How does a protein take hold of a surface where exposed aromatic rings sit among lysines and arginines? The rings are largely nonpolar, while the charged groups beside them are costly to take out of water, and a binder has to accommodate both. That is the problem posed by our target, the bacterial cold shock protein CspA.

Here is the target sequence: MAIGTVKWFNPVKGFGFITPDEGGSDAFVHISAVERAGLSTLQEGQRVNYELQPGRNGKSSAENLSVSE

Our starting binder is this nanobody: QVQLVESGGALVQPGGSLRLSCAASGRTDDTVIMRWYRQAPGKEREWVAYIDLITDKPLYEDSVKGRFTISRDDARNTVYLQMNSLKPEDTAVYYCAAEGGGSKYSPTYWGQGTQVTVSS

Here is the predicted structure of the unmutated complex.
Amino acid sequence: MAIGTVKWFNPVKGFGFITPDEGGSDAFVHISAVERAGLSTLQEGQRVNYELQPGRNGKSSAENLSVSE
Amino acid sequence: QVQLVESGGALVQPGGSLRLSCAASGRTDDTVIMRWYRQAPGKEREWVAYIDLITDKPLYEDSVKGRFTISRDDARNTVYLQMNSLKPEDTAVYYCAAEGGGSKYSPTYWGQGTQVTVSS
């Protein structure tokens, strides 16, 4: 389980990025993961818990989101 | 900065199959999502299929589930749409689109489209 801060999220395009507290590359987050968490969108600066999943080409994604704080 | 070229559209009989290709060039390393849309004459463009280029997770519009498969070939910077069990209702110009992840304001890049016609 990781903790991070929403860098930005675009609900029209359906994706955004989370800046991890522990550093490293930003984590990609798709709107489907946001909806599964019971949320309609994410706000820049929002604190979230998530599972970091390794992705292709050295990129990572966030799953199993929940609001932190 | 991303150029997209669709190909593979053709005339086919109902029940037939086609594979569409969307070849991407330019600065493709920022692309995070590829989508297929289609537009029939006199109708609005509608979403068909989606692939998340980070996780390879696909999503499909309900009317094409089980018949269409989106996939990709990283080595060729190409996304495919395999269309099986084609119906006359699938007749449209098919477009691919790419979404960049550089900022929330990054533009959507569109191809010029490829014509698919399903008719007896």

Every structure and binding outcome you will meet comes from computation, with no experimental measurement behind it. Residues are numbered sequentially along each chain, without an antibody numbering scheme.

At the outset, the binder's Val32 and Ile33 in CDR1 rest on target Phe15 and Phe28. CDR2 meets target Phe28, His30, Arg56 and Lys59, while CDR3 reaches target Trp8, Asn10, Lys13 and Phe15. Each variant is made from, and compared with, the best design so far, which we call the template.

## Position 29

We begin in CDR1 with phenylalanine in place of Asp29, and predicted binding is about the same. The aspartate only grazes target Lys59, whereas the phenylalanine forms a backbone hydrogen bond with it. Such a bond needs no aromatic ring, so the new side chain may have little to do. We keep the starting design.

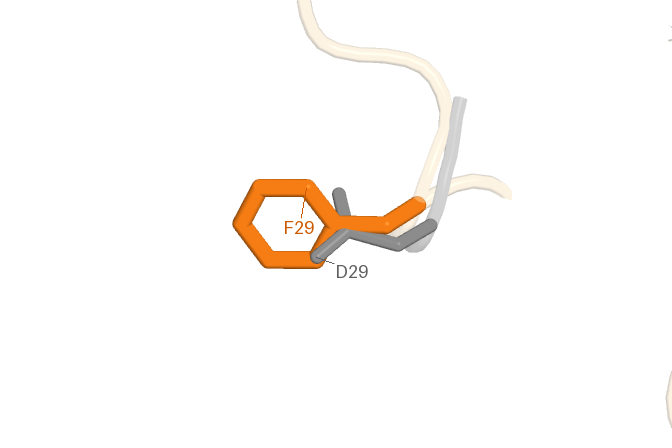
Phenylalanine in place of binder Asp29, with the old side chain gray and the new one orange; target residues, blue in the close-ups, are too distant to be drawn here. These views use one predicted model apiece and draw its polar contacts as dashes; the discussion ignores those that don't recur across predictions.

## Position 103

Valine in place of Ser103, in CDR3, is computed to be neutral. Either side chain merely brushes target Trp8, although the neighboring binder Lys104 picks up packing against target Asn10. Extra hydrophobic surface apparently earns little at this distance, and serine stays.

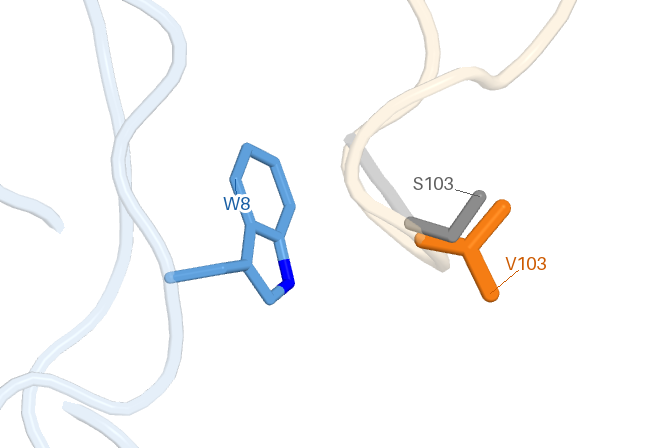
Valine in place of binder Ser103, beside target Trp8.

## Position 99

Aspartate in place of Glu99, also in CDR3, is predicted to be tolerated, with no real gain. The shorter acid keeps the salt bridge to target Lys13 and still lies against Lys13 and Phe15, though binder Val32 loses its packing on target Phe28. Either length seems able to deliver the charge. The template keeps glutamate.

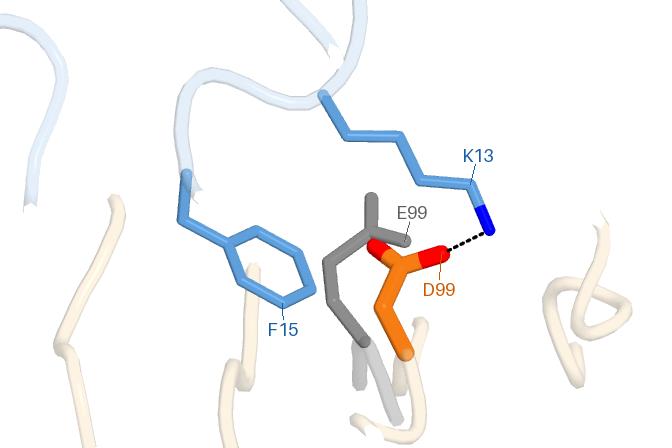
Aspartate in place of binder Glu99, with target Lys13 and Phe15.

## Position 52

In CDR2, leucine in place of Asp52 brings a large predicted gain. The aspartate sits against target Phe28, and the leucine settles against target His30. A carboxylate beside an aromatic ring gives up water without finding a countercharge, so a nonpolar side chain of similar size plausibly removes that cost. This variant becomes the template.

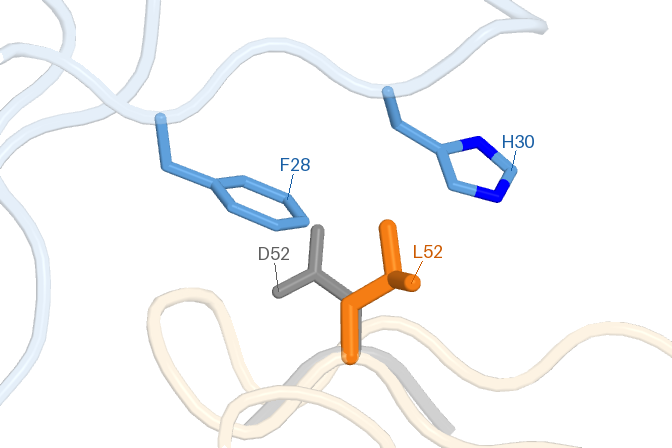
Leucine in place of binder Asp52, with target Phe28 and His30.

## Positions 52 and 57

Now take tyrosine in place of Leu52 with phenylalanine in place of Lys57, both in CDR2. The pair is predicted to bind far worse. The tyrosine touches target His30 and hydrogen-bonds to it, while the phenylalanine removes a like charge near target Arg36 but finds no lasting partner. Meanwhile, binder Tyr50 loses its packing on target His30, as does binder Glu99 on target Lys13. Crowding around the histidine is possible, but we cannot separate the substitutions, and neither is kept.

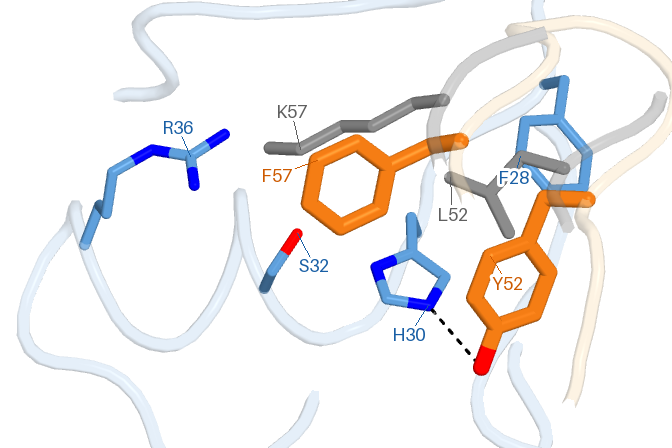
Tyrosine in place of binder Leu52 and phenylalanine in place of Lys57, with target Phe28, His30, Ser32 and Arg36.

## Position 102

Arginine in place of Gly102 leaves predicted binding essentially unchanged. Neither residue makes sustained contact with the target from this point in CDR3, which probably explains why so much added size and charge goes unnoticed. The template stands.

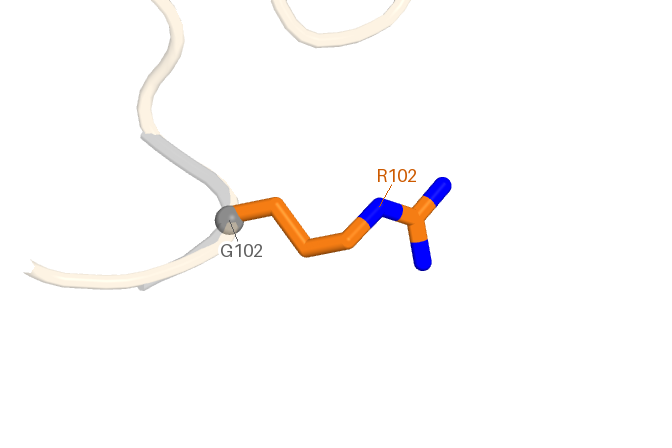
Arginine in place of binder Gly102, with no target residue near enough to draw.

## Position 106

With glutamate in place of Ser106, the variant performs about as well as the template in silico. Both versions of this CDR3 residue make a backbone hydrogen bond to target Lys13. You might expect the acid to add a salt bridge to that lysine, but none appears, and we retain serine.

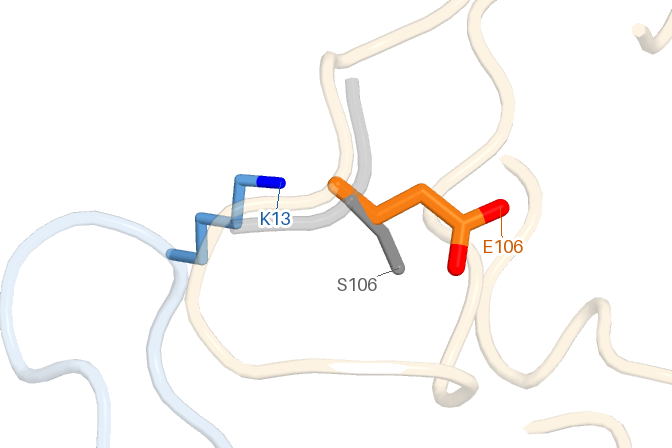
Glutamate in place of binder Ser106, beside target Lys13.

## Positions 52 and 53

Tyrosine in place of Leu52, this time with isoleucine in place of Leu53, gives a large predicted loss. In the template's CDR2, Leu52 lies against target His30 and Leu53 just reaches target Arg56. The variant cannot be placed reliably on the target, so we have no new contacts to read. Tyrosine at 52 has now featured in two heavy losses, which suggests it is too bulky, though it is never tested alone. Both leucines stay.

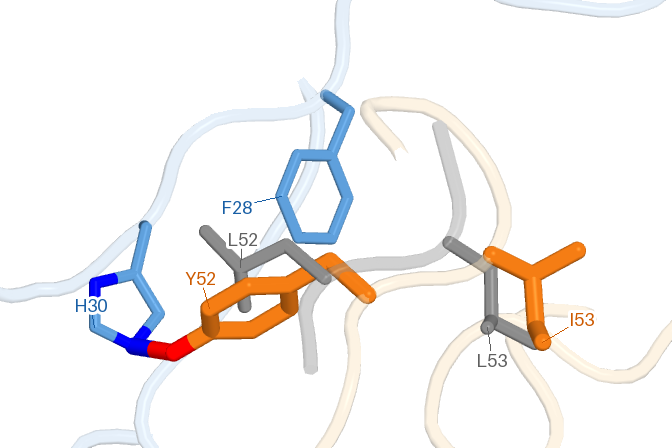
Tyrosine in place of binder Leu52 and isoleucine in place of Leu53, with target Phe28 and His30.

## Positions 31 and 104

Next comes isoleucine in place of Thr31 in CDR1, with phenylalanine in place of Lys104 in CDR3. This variant outperforms the template in silico. Position 31 has no stable target contact before or after. At 104, the lysine leans on target Trp8 and forms a salt bridge with target Glu44. The phenylalanine gives up that bridge but nestles against target Trp8, Phe9 and Asn10, with a backbone hydrogen bond to the asparagine. Broader aromatic packing is a reasonable explanation, although neither substitution is isolated. Both enter the template.

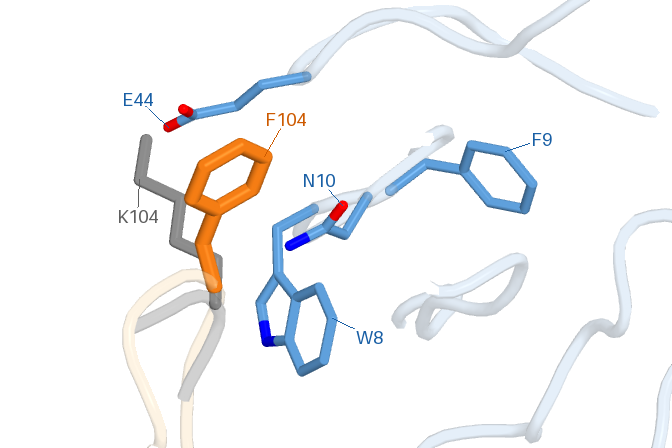
Phenylalanine in place of binder Lys104, with target Trp8, Phe9, Asn10 and Glu44.

## Positions 57 and 108

Glutamate in place of Lys57 in CDR2, together with tyrosine in place of Thr108 in CDR3, is computed to be strongly unfavorable. The lysine sits near the like charge of target Arg36 but pairs with target Glu63; the glutamate only skims target Ser32. The threonine's faint contact with target Lys13 disappears with tyrosine. These modest changes do not explain so large a loss, and the pair is dropped.

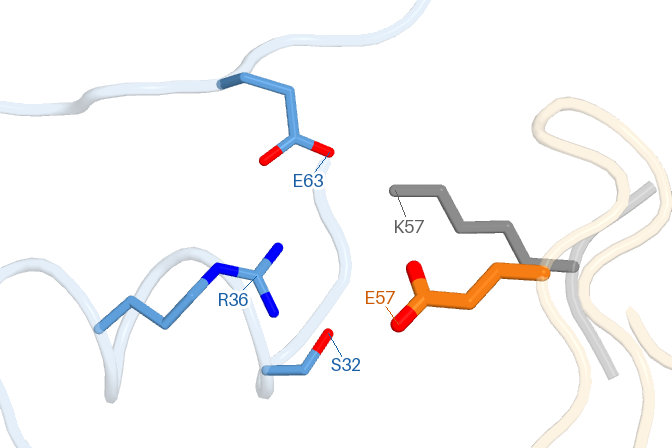
Glutamate in place of binder Lys57, with target Ser32, Arg36 and Glu63.

## Position 57 alone

What about glutamate in place of Lys57 by itself? Predicted binding hardly moves. Again the glutamate just reaches target Ser32, and relief from repulsion by target Arg36 may offset the lost salt bridge to target Glu63. This points to binder Tyr108, alone or in combination, as the source of the previous loss. The template keeps lysine.

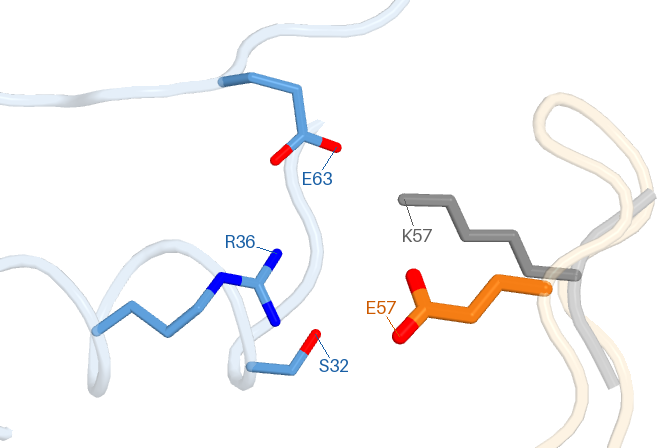
Glutamate in place of binder Lys57 as a single substitution, with target Ser32, Arg36 and Glu63.

## Position 107

Tryptophan in place of Pro107, in CDR3, is predicted to be severely damaging. Both residues make only glancing contact with target Lys13, and the changes appear elsewhere. Binder Glu99 loses its salt bridge to that lysine, binder Phe104 comes off target Trp8, and binder Leu52 loses the packing it has by now on target Phe28. New contacts, from binder Ser106 to target Trp8 and Asn10 and from binder Ile54 to target Ser60, do not compensate. Proline may hold the loop in a useful shape, or tryptophan may be too large. Proline stays.

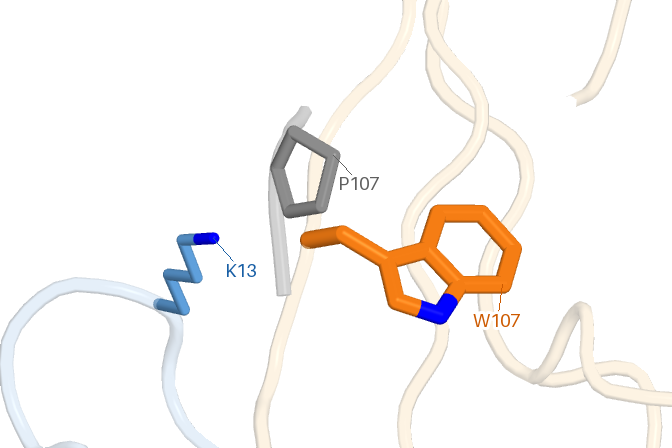
Tryptophan in place of binder Pro107, beside target Lys13.

## Position 50

Serine in place of Tyr50, in CDR2, is predicted to bind better. The tyrosine rests on target His30 and hydrogen-bonds to it, while the serine has no persistent target contact. Elsewhere, binder Ile54 gains packing on target Ser60, and the binder's framework Arg72 stops packing against target Arg56. The contacts offer no clear explanation, though removing a large ring may let CDR2 settle more comfortably. We carry serine forward.

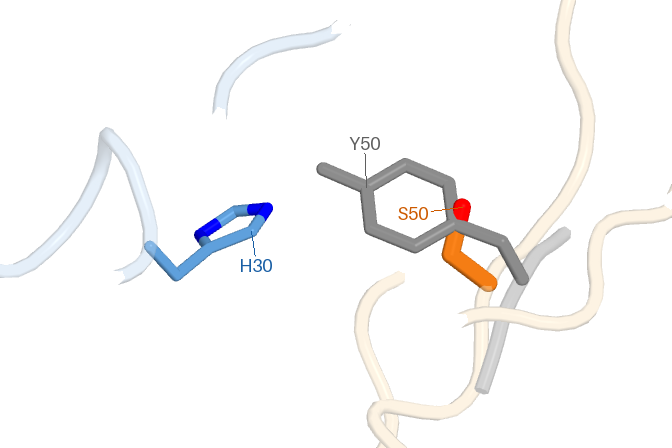
Serine in place of binder Tyr50, beside target His30.

## Positions 32 and 103

With tryptophan in place of Val32 in CDR1 and glutamate in place of Ser103 in CDR3, the variant underperforms badly in silico. The valine covers target Phe15 and Phe28; the tryptophan keeps Phe28 but trades Phe15 for target Phe17 and Lys59. The glutamate brushes target Trp8, as serine does, and also target Lys7. Binder Leu52 loses target Phe28, and binder Phe104 loses target Trp8 and Phe9. The large ring may wedge the surfaces apart, although the glutamate could also disturb its neighbor. We keep neither.

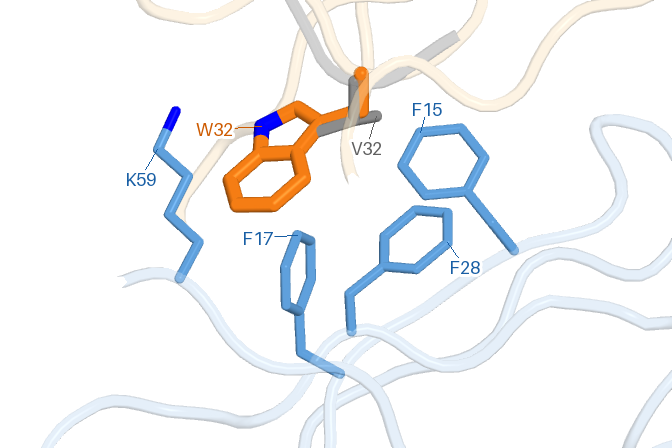
Tryptophan in place of binder Val32, with target Phe15, Phe17, Phe28 and Lys59.

## Positions 56 and 99

Tyrosine in place of Asp56 in CDR2, combined with lysine in place of Glu99 in CDR3, produces a large predicted loss. In the template, these acids pack against and form salt bridges with target Arg56 and Lys13, respectively. No trustworthy bound arrangement emerges for the variant. Removing both acids and adding a positive charge probably spoils the match to this basic site, though each substitution's share is unknown. The acids remain.

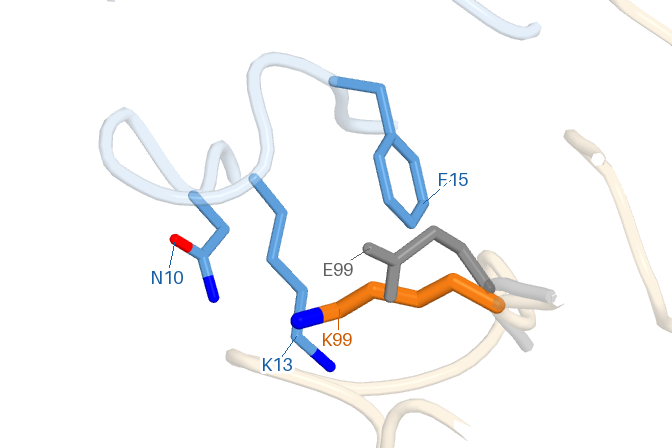
Lysine in place of binder Glu99, overlaid on the template's pose, with target Asn10, Lys13 and Phe15.

## Position 57 alongside Ser50

Glutamate in place of Lys57 returns, now on the template carrying Ser50, and is computed to be neutral. The lysine's like-charge approach to target Arg36 gives way to marginal contact with target Ser32 and Arg36, while binder Leu52 slips off target Phe28. Reversing the charge creates no salt bridge, which may be why it earns nothing. The template is unchanged.

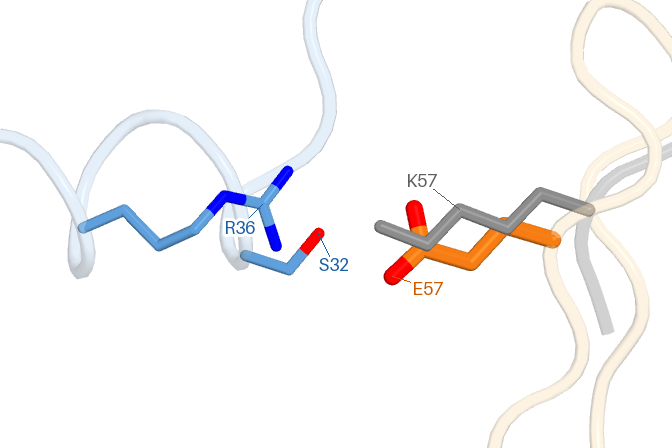
Glutamate in place of binder Lys57, with target Ser32 and Arg36.

## Positions 35 and 108

Serine in place of Arg35 in CDR1, with alanine in place of Thr108 in CDR3, is predicted to bind worse. The arginine hydrogen-bonds to the backbone of target Lys13, and serine loses that contact. Position 108 grazes the same lysine either way. Binder Glu99 also stops packing on it, although binder Lys57 regains its bridge to target Glu63 and binder Arg72 its packing on target Arg56. A looser hold around target Lys13 is a likely cause, but we cannot clear the alanine. Both substitutions are set aside.

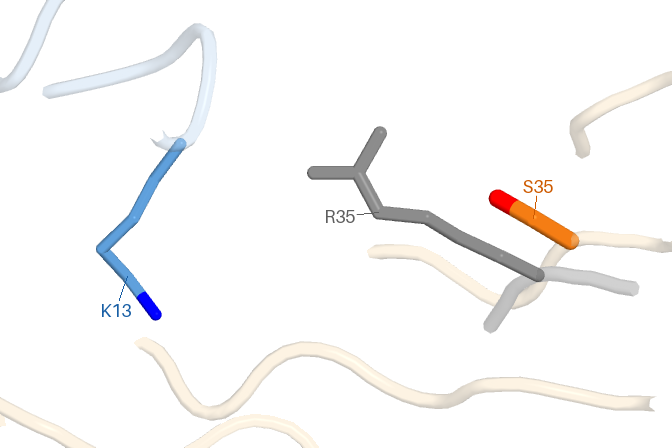
Serine in place of binder Arg35, beside target Lys13.

## Positions 33 and 99

Consider tryptophan in place of Ile33 in CDR1 and methionine in place of Glu99 in CDR3. Together they are computed to be highly unfavorable. The isoleucine lies on target Phe15 and Phe28, while the glutamate touches target Phe15 and pairs with target Lys13. The variant's position on the target is too uncertain to interpret. Excess bulk, the missing negative charge or both could be responsible, and the template stands.

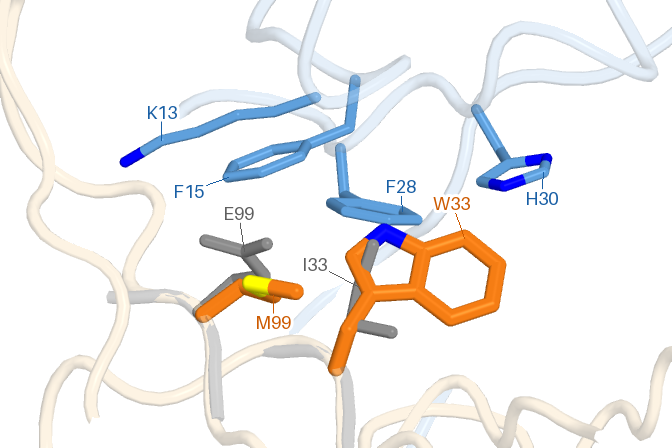
Tryptophan in place of binder Ile33 and methionine in place of Glu99, overlaid on the template's pose, with target Lys13, Phe15, Phe28 and His30.

## What the predictions favor

The best design overall carries isoleucine in place of Thr31, serine in place of Tyr50, leucine in place of Asp52 and phenylalanine in place of Lys104. It is predicted to bind far better than the starting nanobody, and its interface is modelled with confidence.

Here is its sequence: QVQLVESGGALVQPGGSLRLSCAASGRTDDIVIMRWYRQAPGKEREWVASILLITDKPLYEDSVKGRFTISRDDARNTVYLQMNSLKPEDTAVYYCAAEGGGSFYSPTYWGQGTQVTVSS

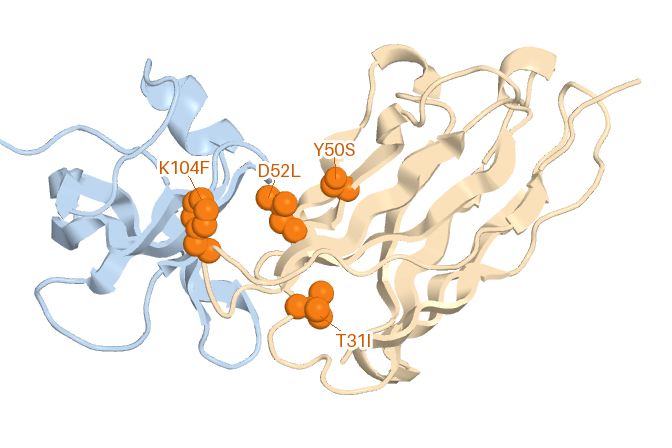
The whole final complex, with the target pale blue, the binder pale orange and the side chains that differ from the start as orange spheres.

So what does CspA want from a binder? Over target Phe15, Phe28 and His30, the predictions favor moderately sized aliphatic side chains, supplied by binder Val32, Ile33, Leu52 and Ile54. Leucine at 52 is the clearest single lesson, and nearby at 50, a small serine is preferred to tyrosine. Against target Trp8 and Phe9, they appear to favor phenylalanine at binder position 104, bearing in mind that it arrives together with Ile31.

Around those rings, the favored design answers the target's positive charges. An acid at binder position 99, of either length, pairs with target Lys13, supported by hydrogen bonds from binder Arg35 and Ser106. Binder Asp56 and framework Asp74 pair with target Arg56. The single substitutions at binder positions 29, 57, 102, 103 and 106 make little predicted difference.

The predictions argue against aspartate at binder position 52 and tryptophan in place of Pro107. Less certainly, because the evidence comes from paired substitutions, they discourage large aromatics at 32, 33, 52 and 108, and removal of Arg35 or the acids at 56 and 99. In these models, the target's central rings are best met by compact nonpolar side chains, with acids placed to meet the charges beside them.